# A nanobody against holo-[acyl-carrier-protein] synthase

A surface that mixes oily and charged groups poses a double problem: a binder must displace water from the former without stranding the latter. This site on holo-[acyl-carrier-protein] synthase from Eubacteriales presented such a mixture, with aromatic and aliphatic side chains lying among acidic and basic ones.

Target sequence: MLIGIGTDILEIERMKKLVDNNKFMSTYYTVKEIEYINSKTNKSETACAIFCGKEAVSKAIGTGFSGFMPKDIEILHNLIGKPEVYLSEKAMQIAKKKGIETIHISLTHCKQYAAAFATAEGGI

Starting nanobody (VHH): QVQLVESGGGLVQAGGSLRLSCAASGFTSDFGPHYWYRQAPGKEREWVAAIIVALDRKEYADSVKGRFTISRDNAKNTVYLQMNSLKPEDTAVYYCYVDFDGDYWGQGTQVTVSA

Folding the sequences together gives this model.
């Protein structure tokens, strides 16, 4: 059953000013996300897309920042490059209270913008 | 040492307005998200609004969308919560919260909305 959907869009130029700032990155991204972003030629596109993913997931859960932080939504890429969502224990408990069992995500970008789409599914 | 001080609470009639302030001291970084939470008597603390200044992003709980506005004055290192069209259900202690190198909470300011 579809419980929620979320989308977000963000100008990559805003991220260009921030992606090399260690304090900013450690505030919003996990260690594994930072390692992945730093491995990419275009760090700002990658960081921007992942941030959009966090926002889209928070909207799909329906809580925004209630009870957890952007770092509590970890977006990693599997061996074939597909993004996958991992929630912290705190965020997982909130999602479970909403009946959410599975979260799917898609990330995309063009030259100027990154965007994300997320679905939250559960029961039946 | 980071210190957060809320102000601007008080008693107001339903339909009225208040502006809360959260003044931060002990650091000058503006990267961490700034939050407002509230707690009514006998209830769990709930999130109200957030601002991520570096990305010009503002988020609101559904219960306050269209009535409350979060903003920041970087020169004063102060975050505001403009609360309009107040309802008795908005009665609570309001806390500001910052996530930096740790969890920093203010002491809270009481908002009471009479019918």
């Amino acid at each position: 059953m579809l419980i929620g959907i979320g989308t977000d869009i963000l100008e990559i130029e805003r991220m260009k000013k921030l992606v090399d700032n260690n304090k900013f990155m450690s505030t919003y991204y996990t260690v594994k996300e930072i390692e992945y972003i730093n491995s990419k030629t275009n760090k700002s596109e990658t960081a921007c897309a992942i941030f959009c993913g966090k926002e889209a997931v928070s909207k799909a859960i329906g809580t925004g920042f209630s009870g957890f932080m952007p770092k509590d939504i970890e977006i990693l890429h599997n061996l074939i490059g597909k993004p996958e969502v991992y929630l912290s224990e705190k965020a997982m408990q909130i999602a479970k209270k909403k009946g959410i069992e599975t979260i799917h995500i898609s990330l995309t970008h063009c030259k100027q913008y990154a965007a994300a789409f997320a679905t939250a599914e559960g029961g039946i | 040492q980071v210190q957060l001080v809320e102000s601007g609470g008080g008693l107001v009639q339903a339909g009225g307005s208040l502006r809360l302030s959260c003044a931060a001291s002990g650091f000058t970084s503006d990267f961490g998200p700034h939050y407002w939470y509230r707690q009514a008597p006998g209830k769990e603390r709930e999130w109200v609004a957030a601002i991520i200044v570096a990305l010009d992003r503002k988020e609101y709980a559904d219960s306050v969308k269209g009535r409350f506005t979060i903003s920041r004055d970087n020169a004063k290192n102060t975050v505001y919560l403009q609360m309009n069209s107040l309802k008795p259900e908005d009665t609570a202690v309001y806390y500001c919260y910052v996530d930096f190198d740790g969890d920093y909470w203010g002491q809270g300011t009481q908002v009471t909305v009479s019918a």

Residues were numbered sequentially along each chain, not by an antibody convention. All structures and binding effects described here were computed, and none was measured. Each variant was made from the best design so far, called the parent.

## 1. Leu55 to Phe

Changing Leu55 to Phe in the binder's CDR2 loop improved predicted binding. Leucine had touched target Arg14, Leu18, Phe24 and Phe51. The ring kept these partners, reached target Leu10 and Met15, and came with a backbone hydrogen bond to Arg14. Fuller occupation of this hydrophobic pocket probably outweighed the packing lost at binder Trp47 and Ala54. Phe55 was carried forward.

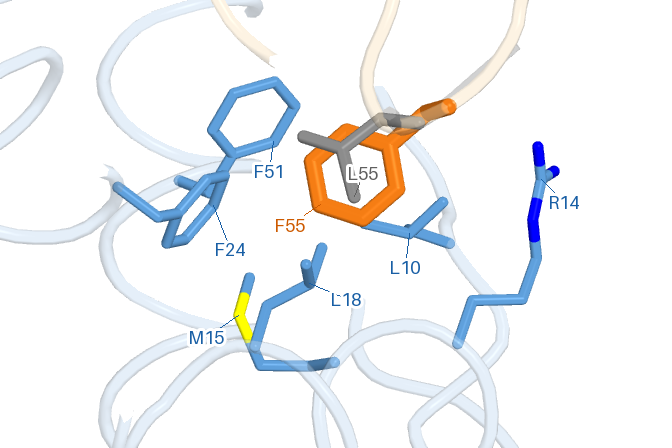
Leu55 to Phe among target Leu10, Arg14, Met15, Leu18, Phe24 and Phe51, with the old side chain gray, the new one orange and the target residues blue. Only one of the repeated predictions is pictured each time, with dashes for its possible hydrogen bonds; the discussion ignores those that don't recur across predictions.

## 2. Phe31 to Pro, Pro33 to Ile, Phe100 to Tyr

Phe31 to Pro and Pro33 to Ile in CDR1, with Phe100 to Tyr in CDR3, were predicted to be severely damaging. In the parent, Phe31 lay against target Leu18, Asn21, Lys23 and Phe24 and made a backbone hydrogen bond to Tyr28. Binder Pro33 met target Tyr28, and Phe100 met Lys23. Removing the broad contact of Phe31 may have mattered, but the variant could not be placed reliably, so the cause remained open.

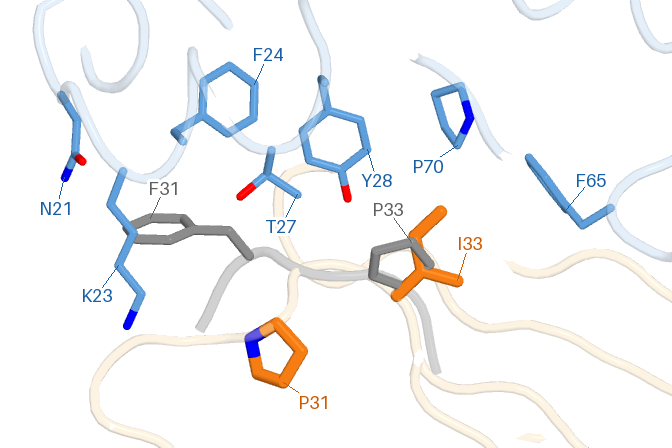
Pro33 to Ile and Phe31 to Pro, overlaid on the parent's pose near target Asn21, Lys23, Phe24 and Tyr28.

## 3. Pro33 to Phe, Tyr35 to Arg, Arg57 to Trp

With Pro33 to Phe and Tyr35 to Arg in CDR1, and Arg57 to Trp in CDR2, predicted affinity fell steeply. Arg57 had formed a salt bridge with target Asp8 and a hydrogen bond to the backbone of Ile9, while Tyr35 had rested on target Met69. Tryptophan cannot supply that ion pair, and the new arginine may have brought charge to a nonpolar contact. No dependable complex emerged to test either idea.

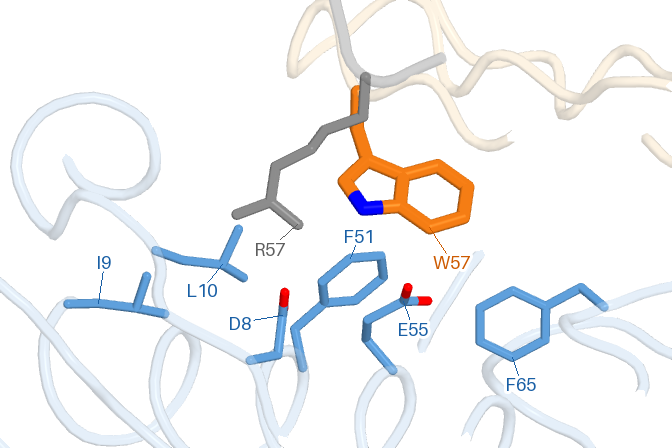
Arg57 to Trp beside target Asp8, Ile9, Leu10 and Glu55.

## 4. Tyr35 to Arg, Arg57 to Met, Phe100 to Trp

The combination of Tyr35 to Arg, Arg57 to Met and Phe100 to Trp greatly reduced predicted binding and left the binding geometry uncertain. Methionine resembles the flexible stem of arginine but has no charge to offer target Asp8. This variant and the previous one both gave up binder Tyr35 and Arg57, suggesting that at least one was important.

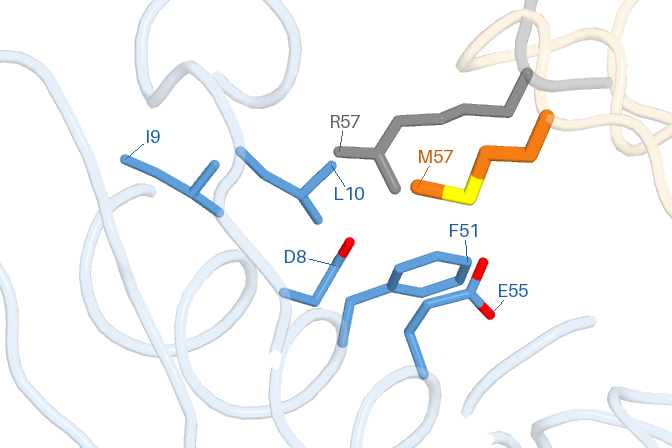
Arg57 to Met beside target Asp8, Ile9, Leu10 and Glu55.

## 5. Pro33 to Ile, Phe100 to Tyr, Asp101 to Gly

Together, Pro33 to Ile, Phe100 to Tyr and Asp101 to Gly were predicted to be advantageous. Where proline had met only target Tyr28, the branched isoleucine also reached Thr27 and Pro70. In CDR3, Tyr100 stayed against target Lys23 and gained a backbone hydrogen bond to it. Asp101 had lacked a steady partner in the parent, and glycine, which only grazed target Lys23 and Thr27, may have let the loop settle.

All three edits were kept, although their contributions could not be separated. Two had also appeared in variant 2, so that loss probably involved Pro31, the retained Asp101, or both.

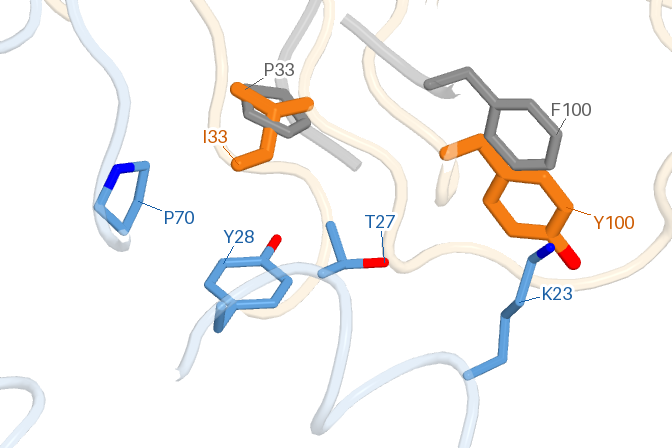
Pro33 to Ile and Phe100 to Tyr with target Lys23, Thr27, Tyr28 and Pro70.

## 6. Phe31 to Pro

When Phe31 to Pro was made alone, predicted affinity was lower. The phenyl ring had covered target Asn21, Lys23 and Phe24, whereas proline merely brushed Thr27 and Met69. The backbone hydrogen bond to target Tyr28 passed to binder Gly32, and binder Tyr97 and Tyr100 lost their packing. In this parent, proline apparently shifted the interface without replacing the ring's contacts.

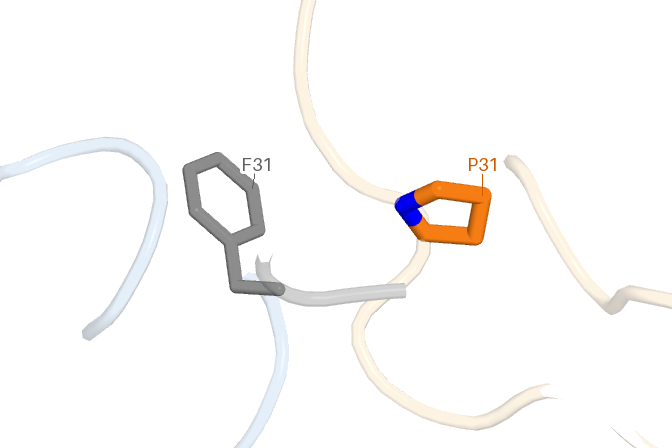
Phe31 to Pro, with the parent overlaid on the variant's pose and no target residue near enough to draw.

## 7. Phe31 to Trp, Ile52 to Met, Phe55 to Met

Phe31 to Trp, joined by Ile52 to Met and Phe55 to Met in CDR2, reduced predicted binding. Trp31 lost contact with target Asn21, while Met52 kept the same partners as isoleucine. Met55 no longer reached target Arg14 or Leu18, although binder Ala54 picked up the latter. Poorer filling of the pocket at position 55 was a plausible cause, but it was not isolated.

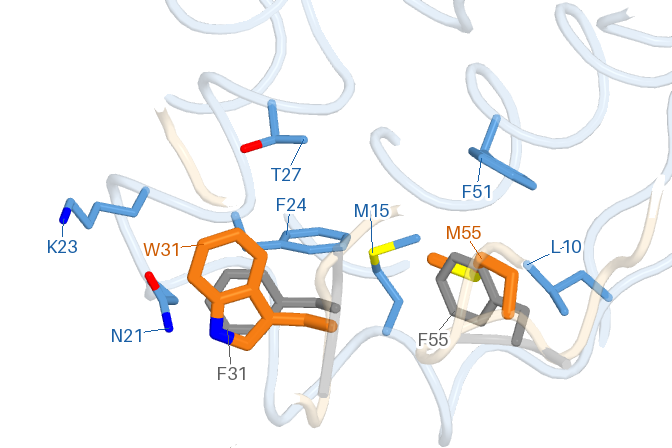
Phe55 to Met and Phe31 to Trp with target Leu10, Met15, Asn21, Lys23, Phe24 and Phe51.

## 8. Gly32 to Tyr

The CDR1 edit Gly32 to Tyr was predicted to be highly damaging. Like glycine, tyrosine made only glancing contact with target Tyr28. Its neighbors, however, let go of that residue: binder Phe31 lost its backbone hydrogen bond and Ile33 its packing. Glycine probably allowed a close approach or a backbone shape that a bulky residue could not.

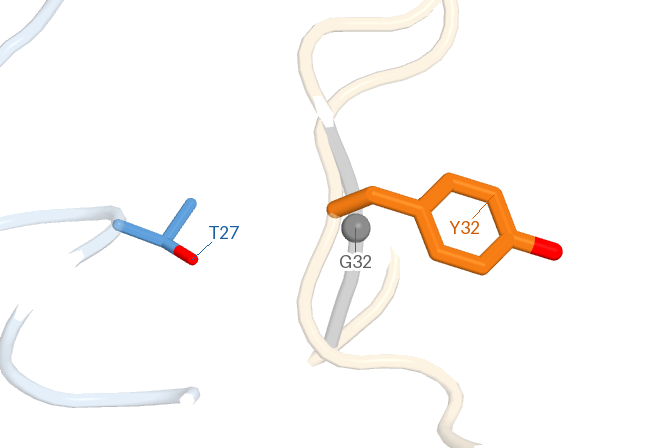
Gly32 to Tyr near target Thr27.

## 9. Phe31 to Arg, Phe55 to Ile, Arg57 to Tyr

A variant carrying Phe31 to Arg, Phe55 to Ile and Arg57 to Tyr had much lower predicted affinity. It removed two rings that had shared target Phe24, along with the positive charge that paired with target Asp8 and Glu55. Any of these losses could have contributed, and no reliable arrangement of the two proteins was found.

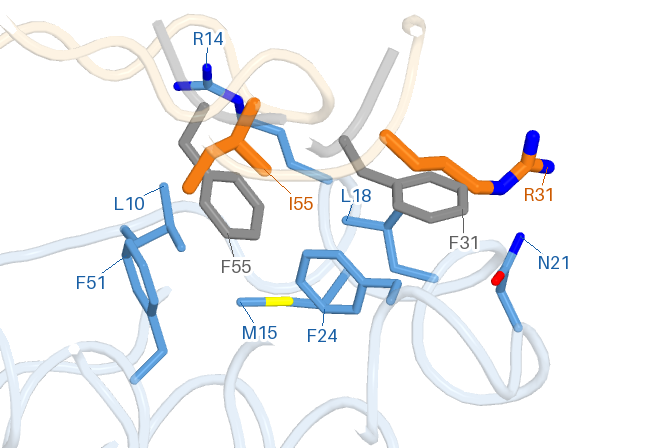
Phe55 to Ile and Phe31 to Arg with target Leu10, Leu18, Asn21, Phe24 and Phe51.

## 10. Tyr100 to Trp

Tyr100 to Trp in CDR3 was predicted to be tolerated, with modelled binding essentially unchanged. Tryptophan still lay against target Lys23, though the backbone hydrogen bond disappeared. Either ring seemed able to cover the lysine's hydrocarbon stem, and the larger one found no new partner. The parent kept Tyr100.

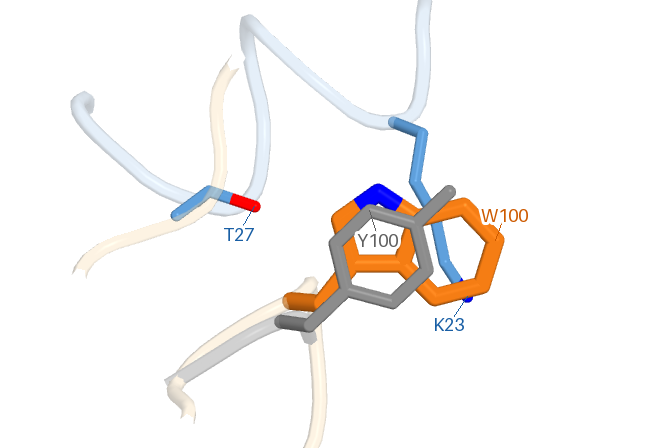
Tyr100 to Trp beside target Lys23 and Thr27.

## 11. Gly32 to Tyr, Phe55 to Glu, Tyr100 to Trp

After Gly32 to Tyr, Phe55 to Glu and Tyr100 to Trp, predicted affinity fell sharply, and the binder could not be positioned with confidence. Given the single edits already tried, Tyr32 might have sufficed to explain this, while Trp100 was an unlikely cause. Glutamate probably added a penalty, since burying a carboxylate among target Leu10, Met15 and Phe51 would strip it of water.

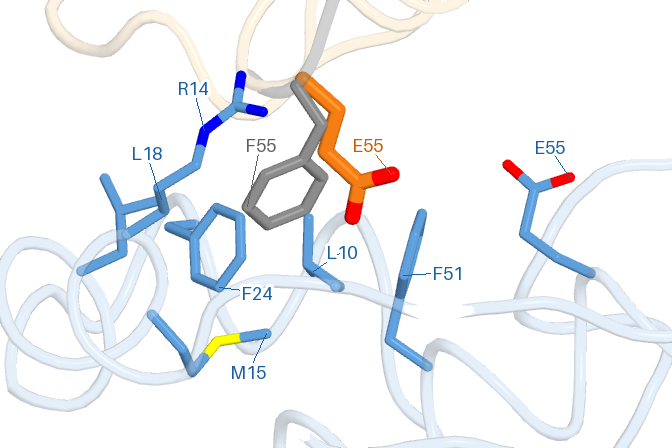
Binder Phe55 to Glu, overlaid on the parent's pose among target Leu10, Arg14, Met15, Phe51 and Glu55.

## 12. Ile52 to Val

Shortening Ile52 to Val in CDR2 reduced predicted binding. Isoleucine had spanned the rings of target Tyr28, Phe51 and Phe65, but valine, one carbon smaller, reached only Tyr28. Both are branched and nonpolar, so reach was the likely difference.

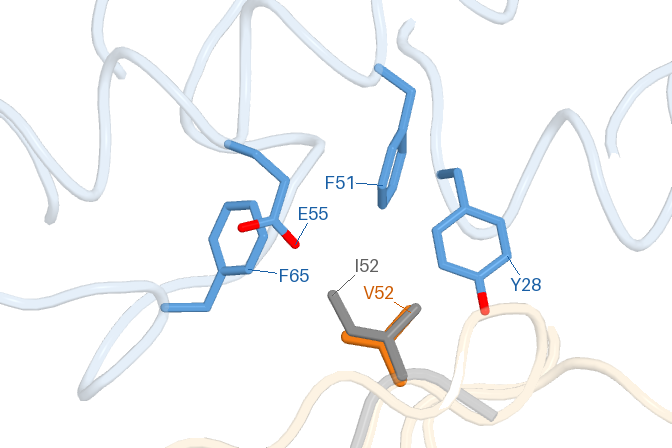
Ile52 to Val with target Tyr28, Phe51 and Phe65.

## 13. Ile33 to Trp, Glu59 to Ala, Tyr97 to Ile

Ile33 to Trp, Glu59 to Ala and Tyr97 to Ile, one edit in each CDR, were predicted to be damaging. Trp33 traded target Thr27 for Met69, while Ile97 lost the tyrosine's contact with Met69. Ala59 removed a negative charge near target Glu55 and touched Phe65, but gave up a hydrogen bond to that residue's backbone and contact with Gly64. These losses may have outweighed any relief of repulsion.

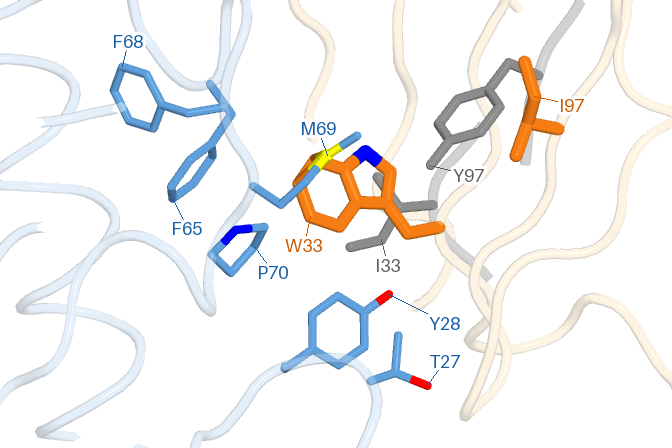
Ile33 to Trp and Tyr97 to Ile with target Thr27, Tyr28, Met69 and Pro70.

## 14. Phe55 to Ile

On its own, Phe55 to Ile left predicted affinity far lower. No trustworthy complex was obtained, but one change in the pocket lined by target Leu10, Met15, Leu18 and Phe51 was enough for a loss like that in variant 9. Because leucine had occupied this pocket at the start, shape probably mattered as well as size: isoleucine branches next to the backbone and may have fitted poorly.

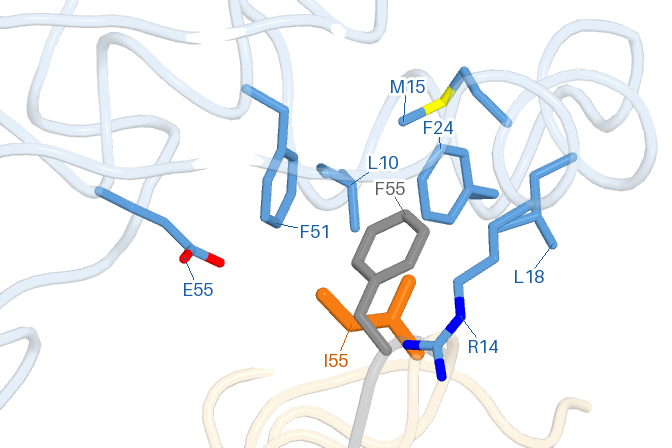
Phe55 to Ile among target Leu10, Arg14, Met15, Leu18, Phe24 and Phe51.

## 15. Asp99 to Ala

With Asp99 to Ala in CDR3, predicted affinity rose. Both residues touched target Met69, but alanine presumably did so without the cost of holding a charge against a nonpolar side chain. Binder Tyr35 also gained a hydrogen bond to the backbone of target Phe68. This variant became the parent.

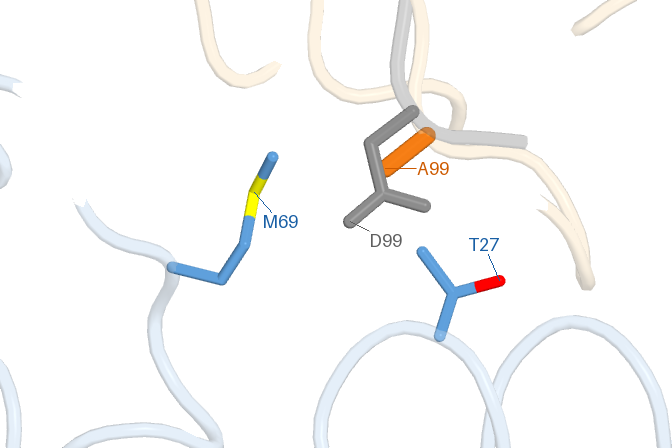
Asp99 to Ala beside target Thr27 and Met69.

## 16. Phe31 to Pro, Ile52 to Met, Val53 to Pro

Phe31 to Pro, with Ile52 to Met and Val53 to Pro in CDR2, improved predicted binding. In this parent, Ile52 touched target Tyr28 and Phe65, and the longer methionine added Phe51 and Pro70. Pro31 sat on target Leu18 and Phe24, giving up contacts with Asn21, Lys23 and Tyr28. Val53 had skimmed target Tyr28; Pro53 had no steady partner but may have stiffened the loop.

Elsewhere, binder Phe55 reached target Tyr28, and Tyr100 gained packing on Phe24 and a hydrogen bond to Asn21, while Tyr35 lost its bond to Phe68. All three edits were kept. The contrast with variant 6 suggested that the effect of Pro31 depended on its surroundings, and no single edit could be credited.

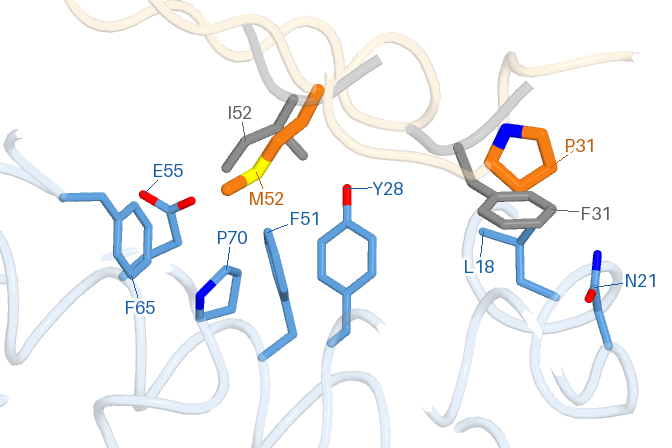
Phe31 to Pro and Ile52 to Met with target Leu18, Tyr28, Phe51, Phe65 and Pro70.

## 17. Tyr35 to Glu, Phe55 to Ala, Gly101 to His

Tyr35 to Glu, Phe55 to Ala and Gly101 to His strongly reduced predicted binding, leaving no well-defined complex. Alanine would have largely emptied the hydrophobic pocket, and glutamate would have set a charge beside target Met69. Histidine may also have disturbed the backbone hydrogen bonds that Gly101 made with target Lys23 and Thr27. The parent was retained.

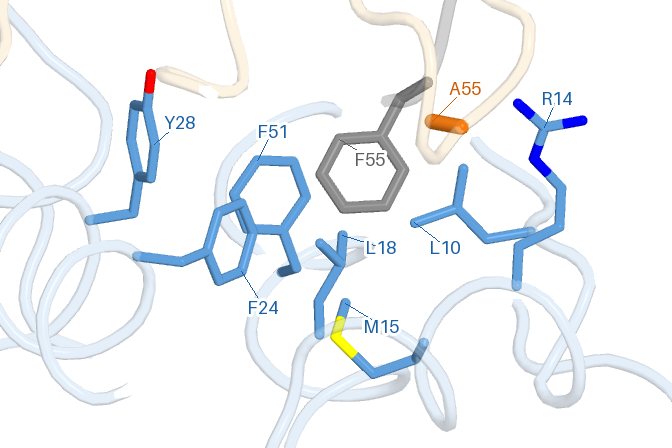
Phe55 to Ala among target Leu10, Met15, Leu18, Phe24, Tyr28 and Phe51.

## What the target asked of a binder

The best design was variant 16, which had a confidently modelled interface and much higher predicted affinity than the start. It carried Pro31, Ile33, Met52, Pro53, Phe55, Ala99, Tyr100 and Gly101.

Final sequence: QVQLVESGGGLVQAGGSLRLSCAASGFTSDPGIHYWYRQAPGKEREWVAAIMPAFDRKEYADSVKGRFTISRDNAKNTVYLQMNSLKPEDTAVYYCYVAYGGDYWGQGTQVTVSA

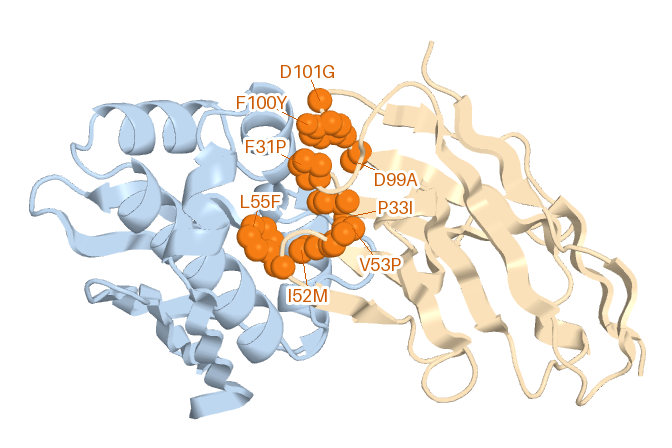
The final complex, with the target pale blue, the binder pale orange and the side chains that differ from the start as orange spheres.

The predictions favored a hydrophobic center supplied by CDR2: phenylalanine at binder position 55 for the pocket around target Leu10, Met15, Phe24 and Phe51, and a long nonpolar residue at 52 to span Tyr28, Phe51 and Phe65. Around it, they favored isoleucine at 33 against target Tyr28 and Pro70, and uncharged residues at 35 and 99 beside Met69. At the polar edges, the best design kept Arg57 paired with target Asp8 and Glu55, and set an aromatic residue at 100 and glycine at 101 against Lys23. Support for positions 33, 35, 57 and 101 came only from combined edits.

The predictions disfavored isoleucine at 55, valine at 52 and tyrosine in place of Gly32, as well as combinations that removed Arg57, charged position 35, or made position 55 small or acidic. Proline at 31 was favored only in the company of Met52, Pro53 and Ala99.